The target was a WYL domain-containing protein from Eubacteriales, and the sequence used may represent only one domain of it. The binder was a nanobody (VHH) of 119 residues, numbered here sequentially along the chain and not by an antibody scheme.

Target sequence: MISSEIIKVLSDAIKLRKSVVLKYDRPGDNAKGERIGYPHALYVHTSTNNILFDLFQIQGDSSKPLVAGGDWRQFDVKYVTSIWIKGDIFNVQNGYN

Starting nanobody: QVQLVESGGGLVQAGGSLRLSCGASGTIDSSYLVGWYRQASGKQRELVASIVLGWLTFYADSVKGRFTISRDNAKNTVYLQMNSLKPEDTAVYYCKALNVNVKDAEDYWGQGTQVTVSS

Predicted complex (target, then binder):
């Protein structure tokens, strides 16, 4: 996925208060599996101009074990490789399987 | 290559308004993060406002509620509407563009436009 598509998914999920499934591949980060959580904020870092978001991660891969109920994580959009709204994945209207 | 040209700066009294324009010579689509920066004399350049996707906006706390960034896709132009101007808004204002879909994208900068707010 390209960064503009990722930003749109994050913006929609924040607005609709929906969970997302994402993968994150930052150099030096060992946790490359799926992560599930609620994105709460999307912003531009004032000194670096990077686009960042805050996720309340409730499930999935993490370099440190998640606290029961979830933990706050900050991500840089440029290292997100895939993201989608979880409800859209499990609510596919064709109904099969 | 993208060339950016700022316009609309000038002298205005406190409480007044100005509208800055950032025109682009090359194609800038909604995948460009376009930001307005300002640099007051003797200070570091700071981010004022930015826009991406044509609608998703970010503002420095010092300008929230007073400044509005917008994009006119047909004119390939980004605007900064500055209302309720204060003497501390006096600076050279720069436009910057970055394609968010390009890894290690080159930053494109304008030449700057002077804004002076008198008391």
């Amino acid at each position: 996925m390209i960064s503009s598509e990722i930003i749109k998914v994050l913006s929609d999920a924040i607005k609709l208060r929906k969970s997302v499934v994402l993968k994150y591949d930052r150099p030096g980060d060992n946790a490359k599996g799926e992560r599930i959580g609620y994105p709460h904020a999307l912003y531009v870092h004032t000194s670096t101009n990077n686009i960042l978001f805050d996720l309340f991660q409730i499930q999935g891969d993490s370099s440190k074990p998640l606290v029961a109920g979830g933990d706050w994580r900050q991500f840089d959009v440029k290292y997100v490789t895939s993201i989608w709204i979880k409800g859209d994945i499990f609510n596919v209207q064709n109904g099969y399987n | 290559q993208v060339q950016l040209v700022e316009s609309g700066g000038g002298l205005v009294q406190a409480g007044g308004s100005l509208r800055l324009s950032c025109g682009a010579s090359g194609t800038i689509d909604s995948s460009y993060l376009v930001g307005w920066y300002r640099q007051a004399s003797g200070k570091q350049r700071e981010l004022v406002a930015s826009i991406v996707l044509g609608w998703l906006t970010f503002y420095a706390d010092s300008v929230k509620g007073r400044f509005t960034i917008s994009r006119d896709n047909a004119k390939n132009t980004v605007y900064l509407q500055m209302n309720s101007l204060k003497p501390e808004d006096t600076a050279v204002y720069y436009c910057k563009a970055l394609n968010v879909n390009v890894k290690d994208a080159e930053d494109y900068w304008g030449q700057g436009t002077q804004v002076t707010v008198s008391s």

The site of interest on the target comprised the helical residues S3, S4, I7 and S11, the strand residues L42, Y43, V44, N49 and I51, and the loop residues I2 and T46. Every structure and every effect on binding described here came from computation, not from experiment.

## Candidate 1: L53S + N101F

The nanobody's L53, in CDR2, became a small polar serine, and N101, in CDR3, became an aromatic phenylalanine. The starting design could not be placed reliably on the target, so neither original residue had known partners. Relative to the start, L53S + N101F seemed in the model to disfavor complex formation. The candidate's placement was also uncertain, leaving no contacts to explain the result.

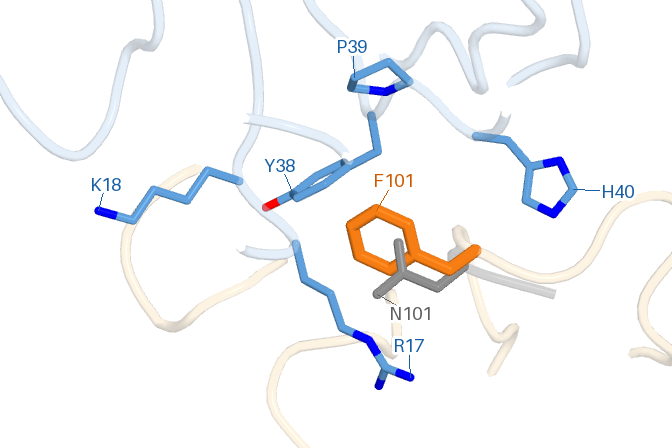
N101F near target R17, K18, Y38, P39 and H40, with the old binder laid onto the new pose, the old side chain in gray, the new one in orange and target residues in blue. Throughout, dashed lines are the polar contacts of just the one model drawn; the description keeps to bonds found in a majority of the models.

## Candidate 2: W55D + L56F

In CDR2 of the starting design, W55 gave way to a small acid and L56 to an aromatic ring. Neither had assignable contacts. For W55D + L56F, the model expected binding to fall. No dependable complex emerged. Losing tryptophan's broad nonpolar surface may have mattered, but the two replacements could not be judged separately.

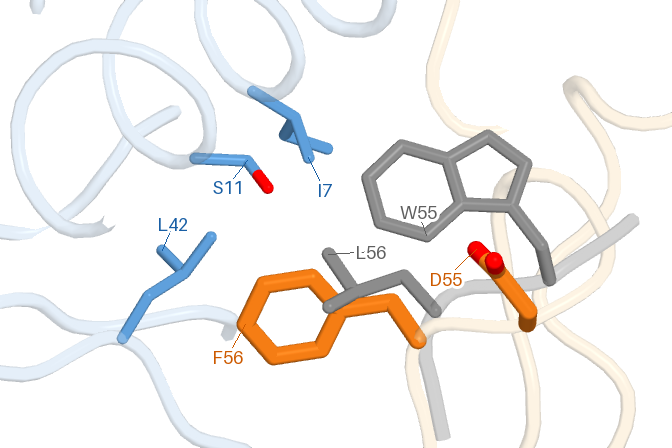
W55D + L56F with target I7, S11 and L42.

## Candidate 3: V100L

V100, a CDR3 residue with no established partners, was lengthened to leucine, which branches one carbon farther from the backbone. The modeling suggested that V100L loosened binding compared with the start. The binding mode remained unresolved, and extra hydrophobic bulk at this position was apparently not enough by itself.

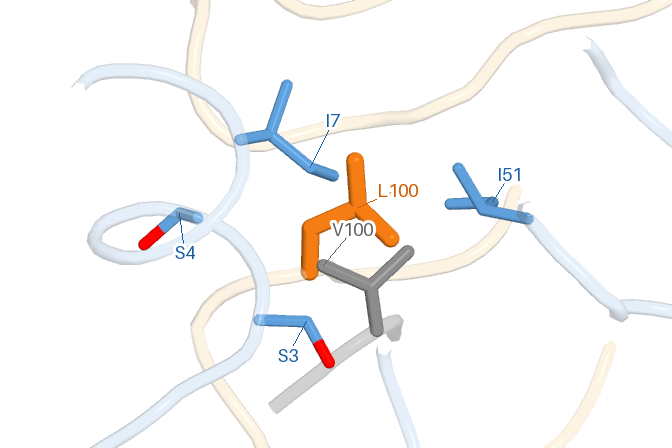
V100L with target S3, S4, I7 and I51.

## Candidate 4: F58L + N101T

This candidate exchanged the ring of F58, in CDR2, for leucine and the amide of N101 for threonine. What either had touched was unknown. Relative to the start, the pair was predicted to disfavor complex formation. With the nanobody still lacking a settled position, no structural cause could be given.

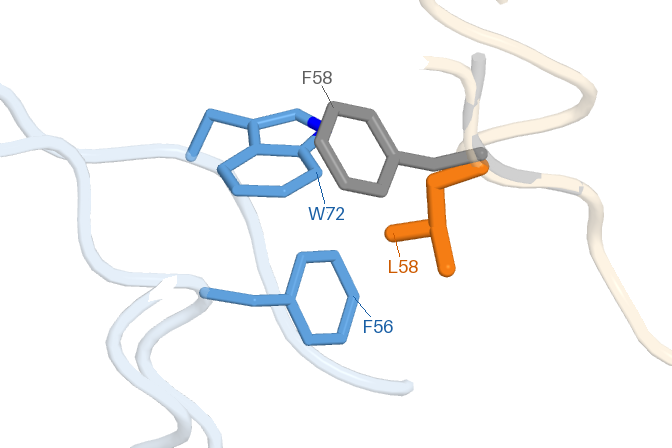
F58L near target F56 and W72, with the old binder laid onto the new pose.

## Candidate 5: S50I + L53P + F58M

Three CDR2 residues, all without defined contacts, changed together. For S50I + L53P + F58M, the model expected binding to fall below that of the start. The docking was again unreliable. Proline restricts the backbone and could have distorted the loop, although either of the other replacements might have been responsible.

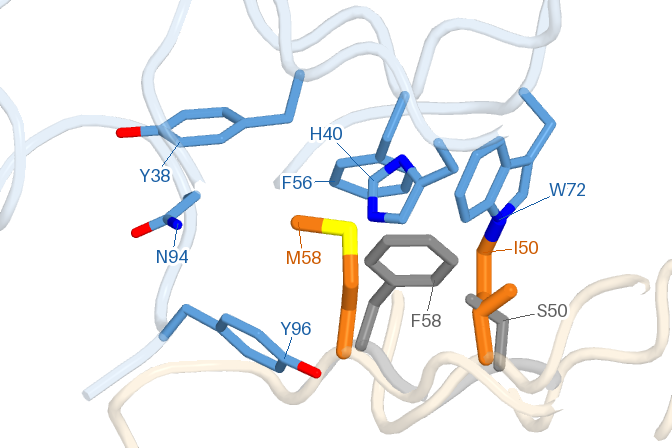
S50I and F58M near target Y38, H40, F56, W72, N94 and Y96, with the old binder laid onto the new pose.

## Candidate 6: L53S + N101H

Serine at nanobody position 53 was now paired with histidine at 101, in the same unplaced starting design. The modeling suggested that L53S + N101H loosened binding. It yielded no trustworthy contacts. Candidate 1 had also carried L53S, which cast suspicion on the serine without isolating its effect.

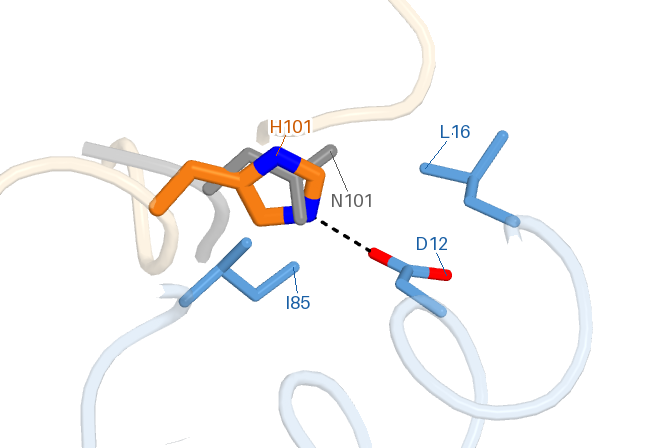
N101H near target D12, L16 and I85, with the old binder laid onto the new pose.

## Candidate 7: L33I + F58L

L33, in CDR1, became its isomer isoleucine, and F58 became leucine. Neither original residue had known neighbors on the target. Relative to the start, L33I + F58L appeared in the calculation to disfavor complex formation. These conservative changes left the orientation in doubt and the decline unexplained.

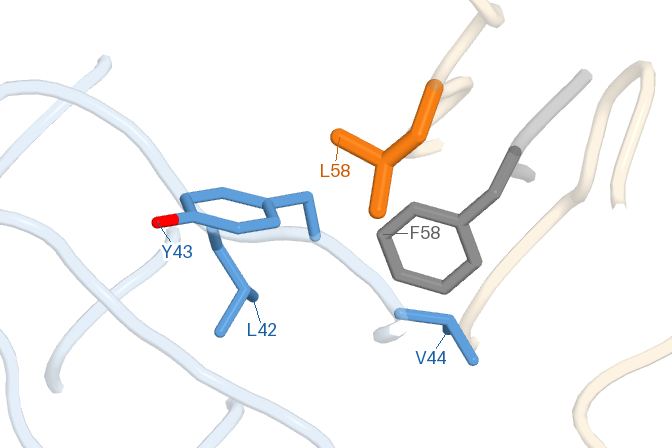
F58L with target L42, Y43 and V44.

## Candidate 8: L53M + V100I

L53 became the flexible, unbranched methionine, and V100 became isoleucine, which adds a carbon while keeping valine's branch next to the backbone. Neither had defined partners beforehand. For L53M + V100I, the model expected binding to rise, and this became the best design so far.

A credible complex now appeared. M53 lay against target S4 and I7, while I100 rested on target S3 and I51 and hydrogen-bonded to S3 through its own backbone. The pair plausibly anchored the nanobody across helix and strand. Since leucine at 100 had not helped, shape may have counted for more than hydrophobicity, but neither replacement could be credited alone.

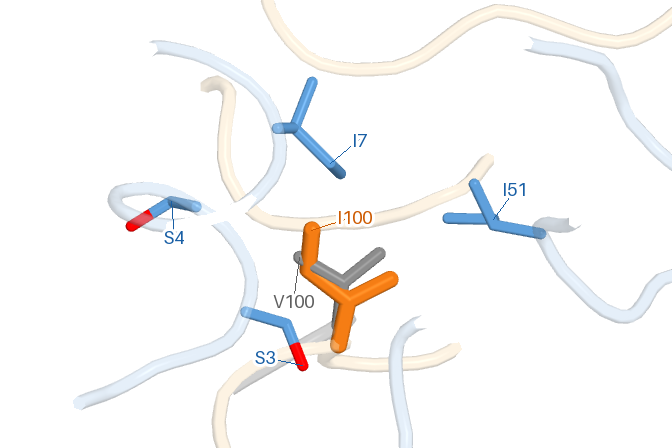
V100I with target S3, S4, I7 and I51.

## Candidate 9: L33Q

In the new complex, the nanobody's L33 leaned against target N49. It was replaced by glutamine, similar in size but polar at the tip. The modeled complex suggested that L33Q tightened binding relative to the best design so far, and it was carried forward.

Q33 hydrogen-bonded to both the backbone and the side chain of N49 and lay against target I51. The nanobody's V52 also gained contact with I51, while I100 lost it. The likely advantage was that an amide could satisfy polar groups on N49 that a hydrocarbon could only cover.

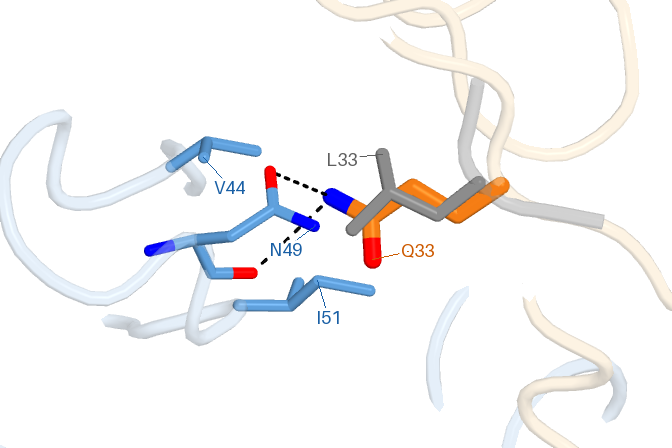
L33Q with target V44, N49 and I51.

## Candidate 10: N101D

The nanobody's N101 touched target I2 and hydrogen-bonded to the backbone of S3 and S4 and to the S4 side chain. Aspartate offered nearly the same shape with a negative charge. Relative to the best design so far, N101D seemed to leave modeled complex formation essentially unaffected, and it was not adopted at this step.

D101 kept these interactions and settled against S4, and I100 regained target I51. Backbone NH groups at the start of a helix need hydrogen-bond acceptors, and either side chain could presumably supply one.

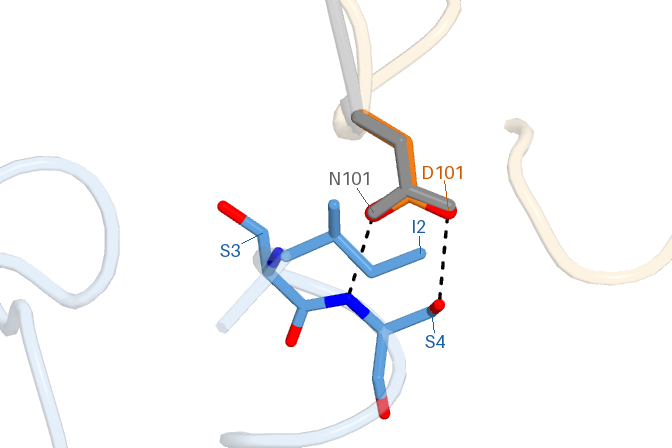
N101D with target I2, S3 and S4.

## Candidate 11: L98R + N101D + V102I

N101D was combined with two other CDR3 replacements. N101 engaged target I2, S3 and S4, whereas L98 and V102 had no persistent contact with the target. For L98R + N101D + V102I, the model expected binding to rise, and all three were carried forward.

D101 behaved as in candidate 10, and I100 again reached target I51. Neither R98 nor I102 made lasting contact, so the interface did not explain the gain. Because N101D alone had been neutral, the other replacements probably contributed, perhaps by shaping the loop.

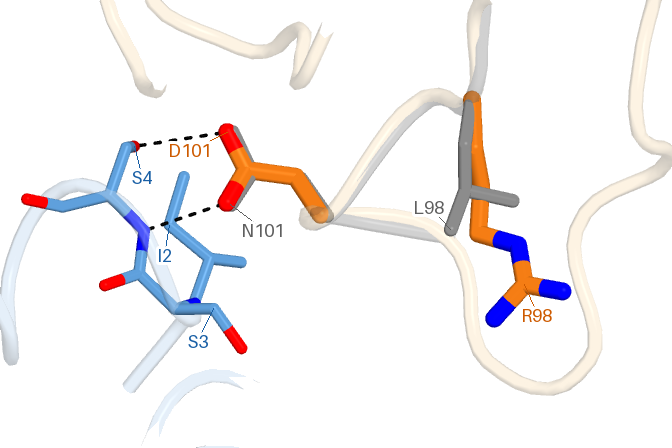
L98R and N101D with target I2, S3 and S4.

## Candidate 12: F58A

The nanobody's F58 rested on target V44 and T46. Alanine reduced its side chain to a methyl group. The modeled complex suggested that F58A tightened binding, making this the best design so far.

A58 kept the contact with V44 and gave up T46. The ring may have crowded this edge of the site, so that removing it let CDR2 sit more comfortably. Leucine and methionine had been tried here only alongside other changes and without a reliable complex, so they said little about the preferred size.

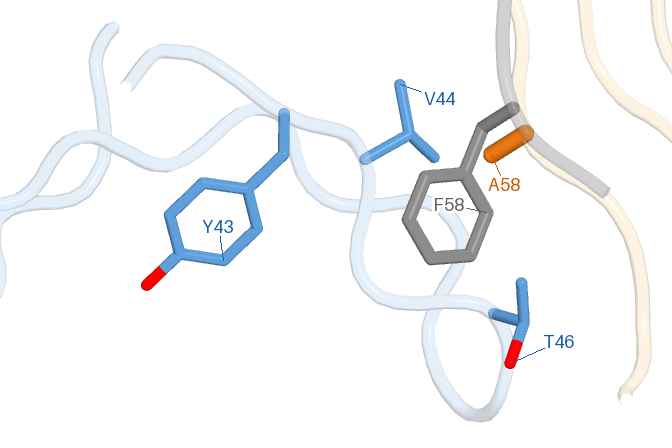
F58A with target Y43, V44 and T46.

## Candidate 13: M53T + Y59M + D101W

Among the nanobody residues replaced, M53 lay against target S4 and I7, Y59 only grazed T46, and D101 engaged I2, S3 and S4. Relative to the best design so far, M53T + Y59M + D101W was predicted to disfavor complex formation strongly.

The model could no longer place the nanobody with assurance. Threonine may have been too short to cover I7, and tryptophan could not accept hydrogen bonds as aspartate had, but this candidate could not separate the causes.

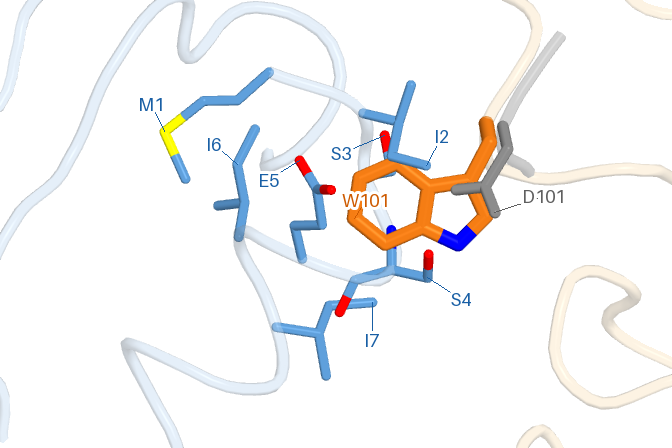
D101W near target residues M1 through I7, with the variant laid onto the earlier design's pose.

## Candidate 14: D101H

The nanobody's D101, hydrogen-bonded to target S3 and S4 beside I2, became histidine, a larger polar residue. For D101H, the model expected binding to fall.

H101 touched I2, S3 and S4 and kept the hydrogen bonds to S4, but lost the one to the S3 backbone. Elsewhere, framework residue Y37 lost its hydrogen bond to target N49, and I100 parted from target I51. The ring seemingly fitted the helix end less well and shifted the wider interface.

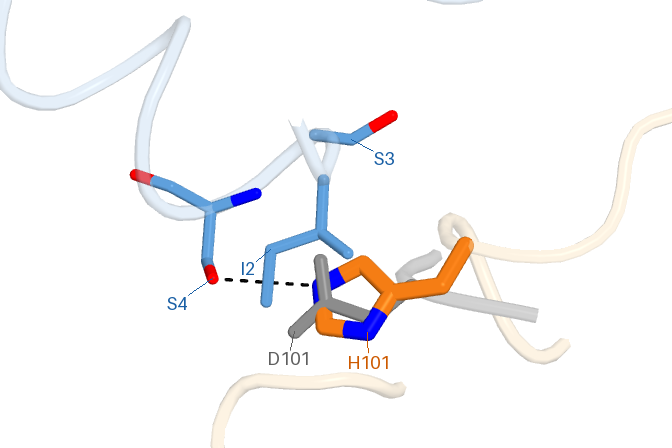
D101H with target I2, S3 and S4.

## Candidate 15: D101G

Glycine removed the side chain with which D101 had engaged target I2, S3 and S4. The modeled complex suggested that D101G loosened binding compared with the best design so far.

G101 merely brushed I2 and S4. The nanobody's I100 lost its hold on S3 and formed a backbone-to-backbone hydrogen bond with S4, while W55 left target I7 and L56 gained target Y43. The aspartate had probably fixed the nanobody's alignment on the helix, and the new contacts did not make up for it.

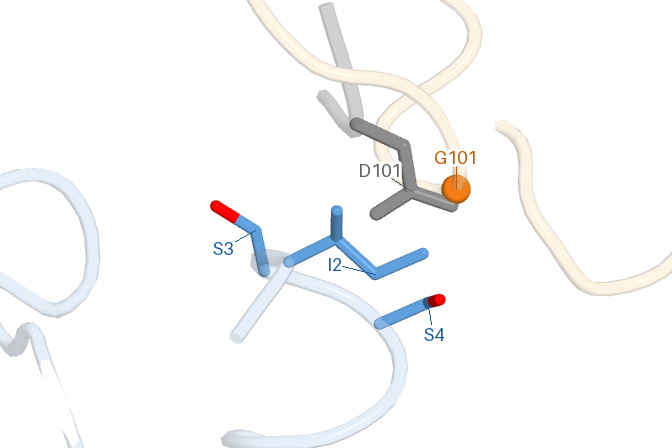
D101G with target I2, S3 and S4.

## Candidate 16: W55H

The nanobody's W55 lay across I7 and S11 on the target helix. Histidine kept an aromatic ring, though a smaller and more polar one. Relative to the best design so far, W55H seemed in the model to disfavor complex formation.

H55 had no sustained contact with the target. The reach and nonpolar face of tryptophan were probably needed to cover I7, a reading consistent with candidate 2, which had included W55D.

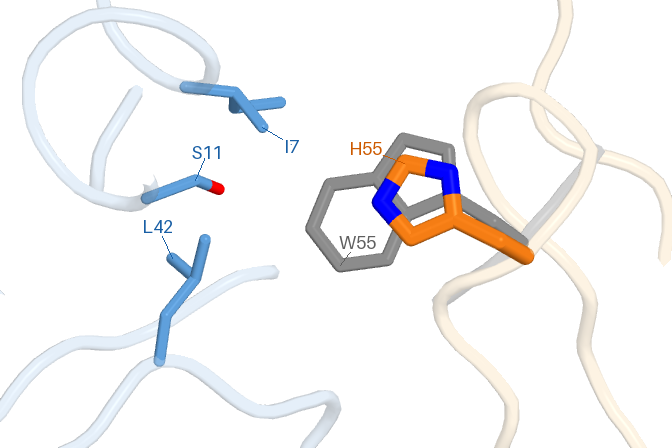
W55H with target I7, S11 and L42.

## Candidate 17: L56E

The nanobody's L56, nestled against target L42 and V44, became the negatively charged glutamate. For L56E, the model expected binding to fall sharply.

No reliable binding mode remained. A carboxylate pressed against these hydrocarbon side chains would shed water without gaining a polar partner, which was the likely reason that a single replacement cost so much.

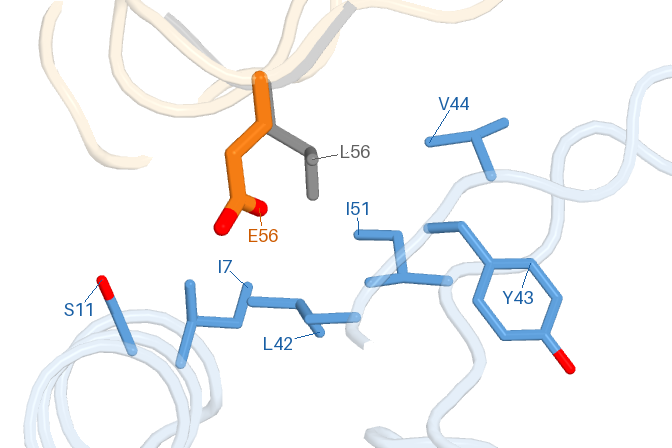
L56E near target I7, S11, L42, Y43, V44 and I51, with the variant laid onto the earlier design's pose.

## Candidate 18: A58E + I100S + D101L

On the nanobody, A58 touched target V44, I100 lay against S3, S4 and I51 with a backbone hydrogen bond to S3, and D101 engaged I2, S3 and S4. The modeling suggested that A58E + I100S + D101L greatly loosened binding.

The complex lost its defined arrangement. Each replacement reversed the local chemistry, bringing a charge to V44, a small hydroxyl to I51 and a hydrocarbon to the polar helix end. Their individual shares could not be determined.

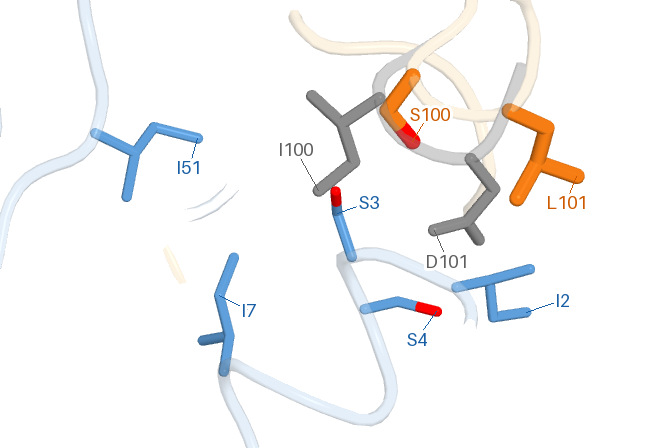
I100S and D101L near target I2, S3, S4, I7 and I51, with the variant laid onto the earlier design's pose.

## Candidate 19: D101W

Tryptophan alone now replaced the nanobody's D101, the partner of target I2, S3 and S4. Relative to the best design so far, D101W was predicted to disfavor complex formation strongly.

The nanobody's position again became uncertain. D101W was therefore enough to account for the collapse in candidate 13, leaving the effects of M53T and Y59M unknown. Since glycine had cost less, tryptophan probably added a steric penalty to the loss of hydrogen bonds.

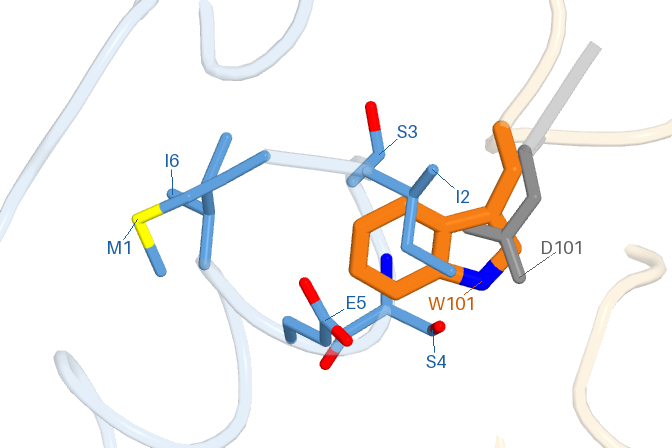
D101W near target residues M1 through I6, with the variant laid onto the earlier design's pose.

The best design overall was candidate 12, which carried L33Q + L53M + F58A + L98R + V100I + N101D + V102I. Its predicted binding was far better than that of the start, and its interface was modeled with confidence.

Final nanobody: QVQLVESGGGLVQAGGSLRLSCGASGTIDSSYQVGWYRQASGKQRELVASIVMGWLTAYADSVKGRFTISRDNAKNTVYLQMNSLKPEDTAVYYCKARNIDIKDAEDYWGQGTQVTVSS

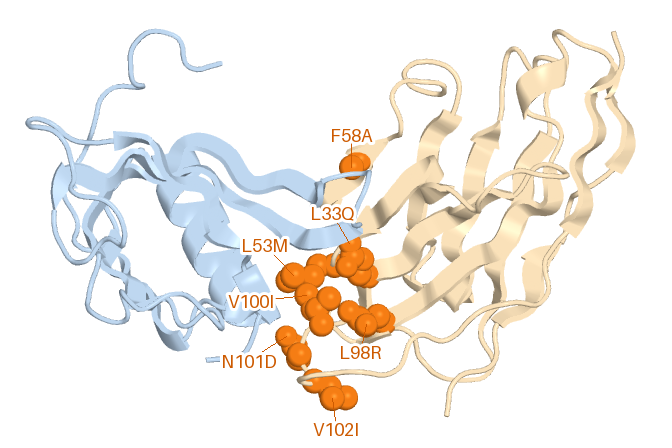
The whole final complex, with the target in pale blue, the binder in pale orange and the side chains that differ from the start as orange spheres.

The predictions favored a binder that covered the target's nonpolar side chains and supplied hydrogen bonds at two polar spots. At target S3 and S4, they favored a compact acceptor, aspartate or asparagine, at nanobody position 101, supported by the backbone of I100. At target N49, they favored glutamine at 33, accompanied by hydrogen bonds from the unchanged Y37 and S50 and by contact from L47.

The nonpolar surface was best served by M53 and the broad ring of W55 over target I7, by L56 against L42 and V44, and by V52 and I100 against I51. Alanine was preferred to phenylalanine at 58, beside target V44. The replacements to avoid, on these predictions, were an acid at 56, a smaller polar ring at 55, and glycine or a ring at 101, above all tryptophan.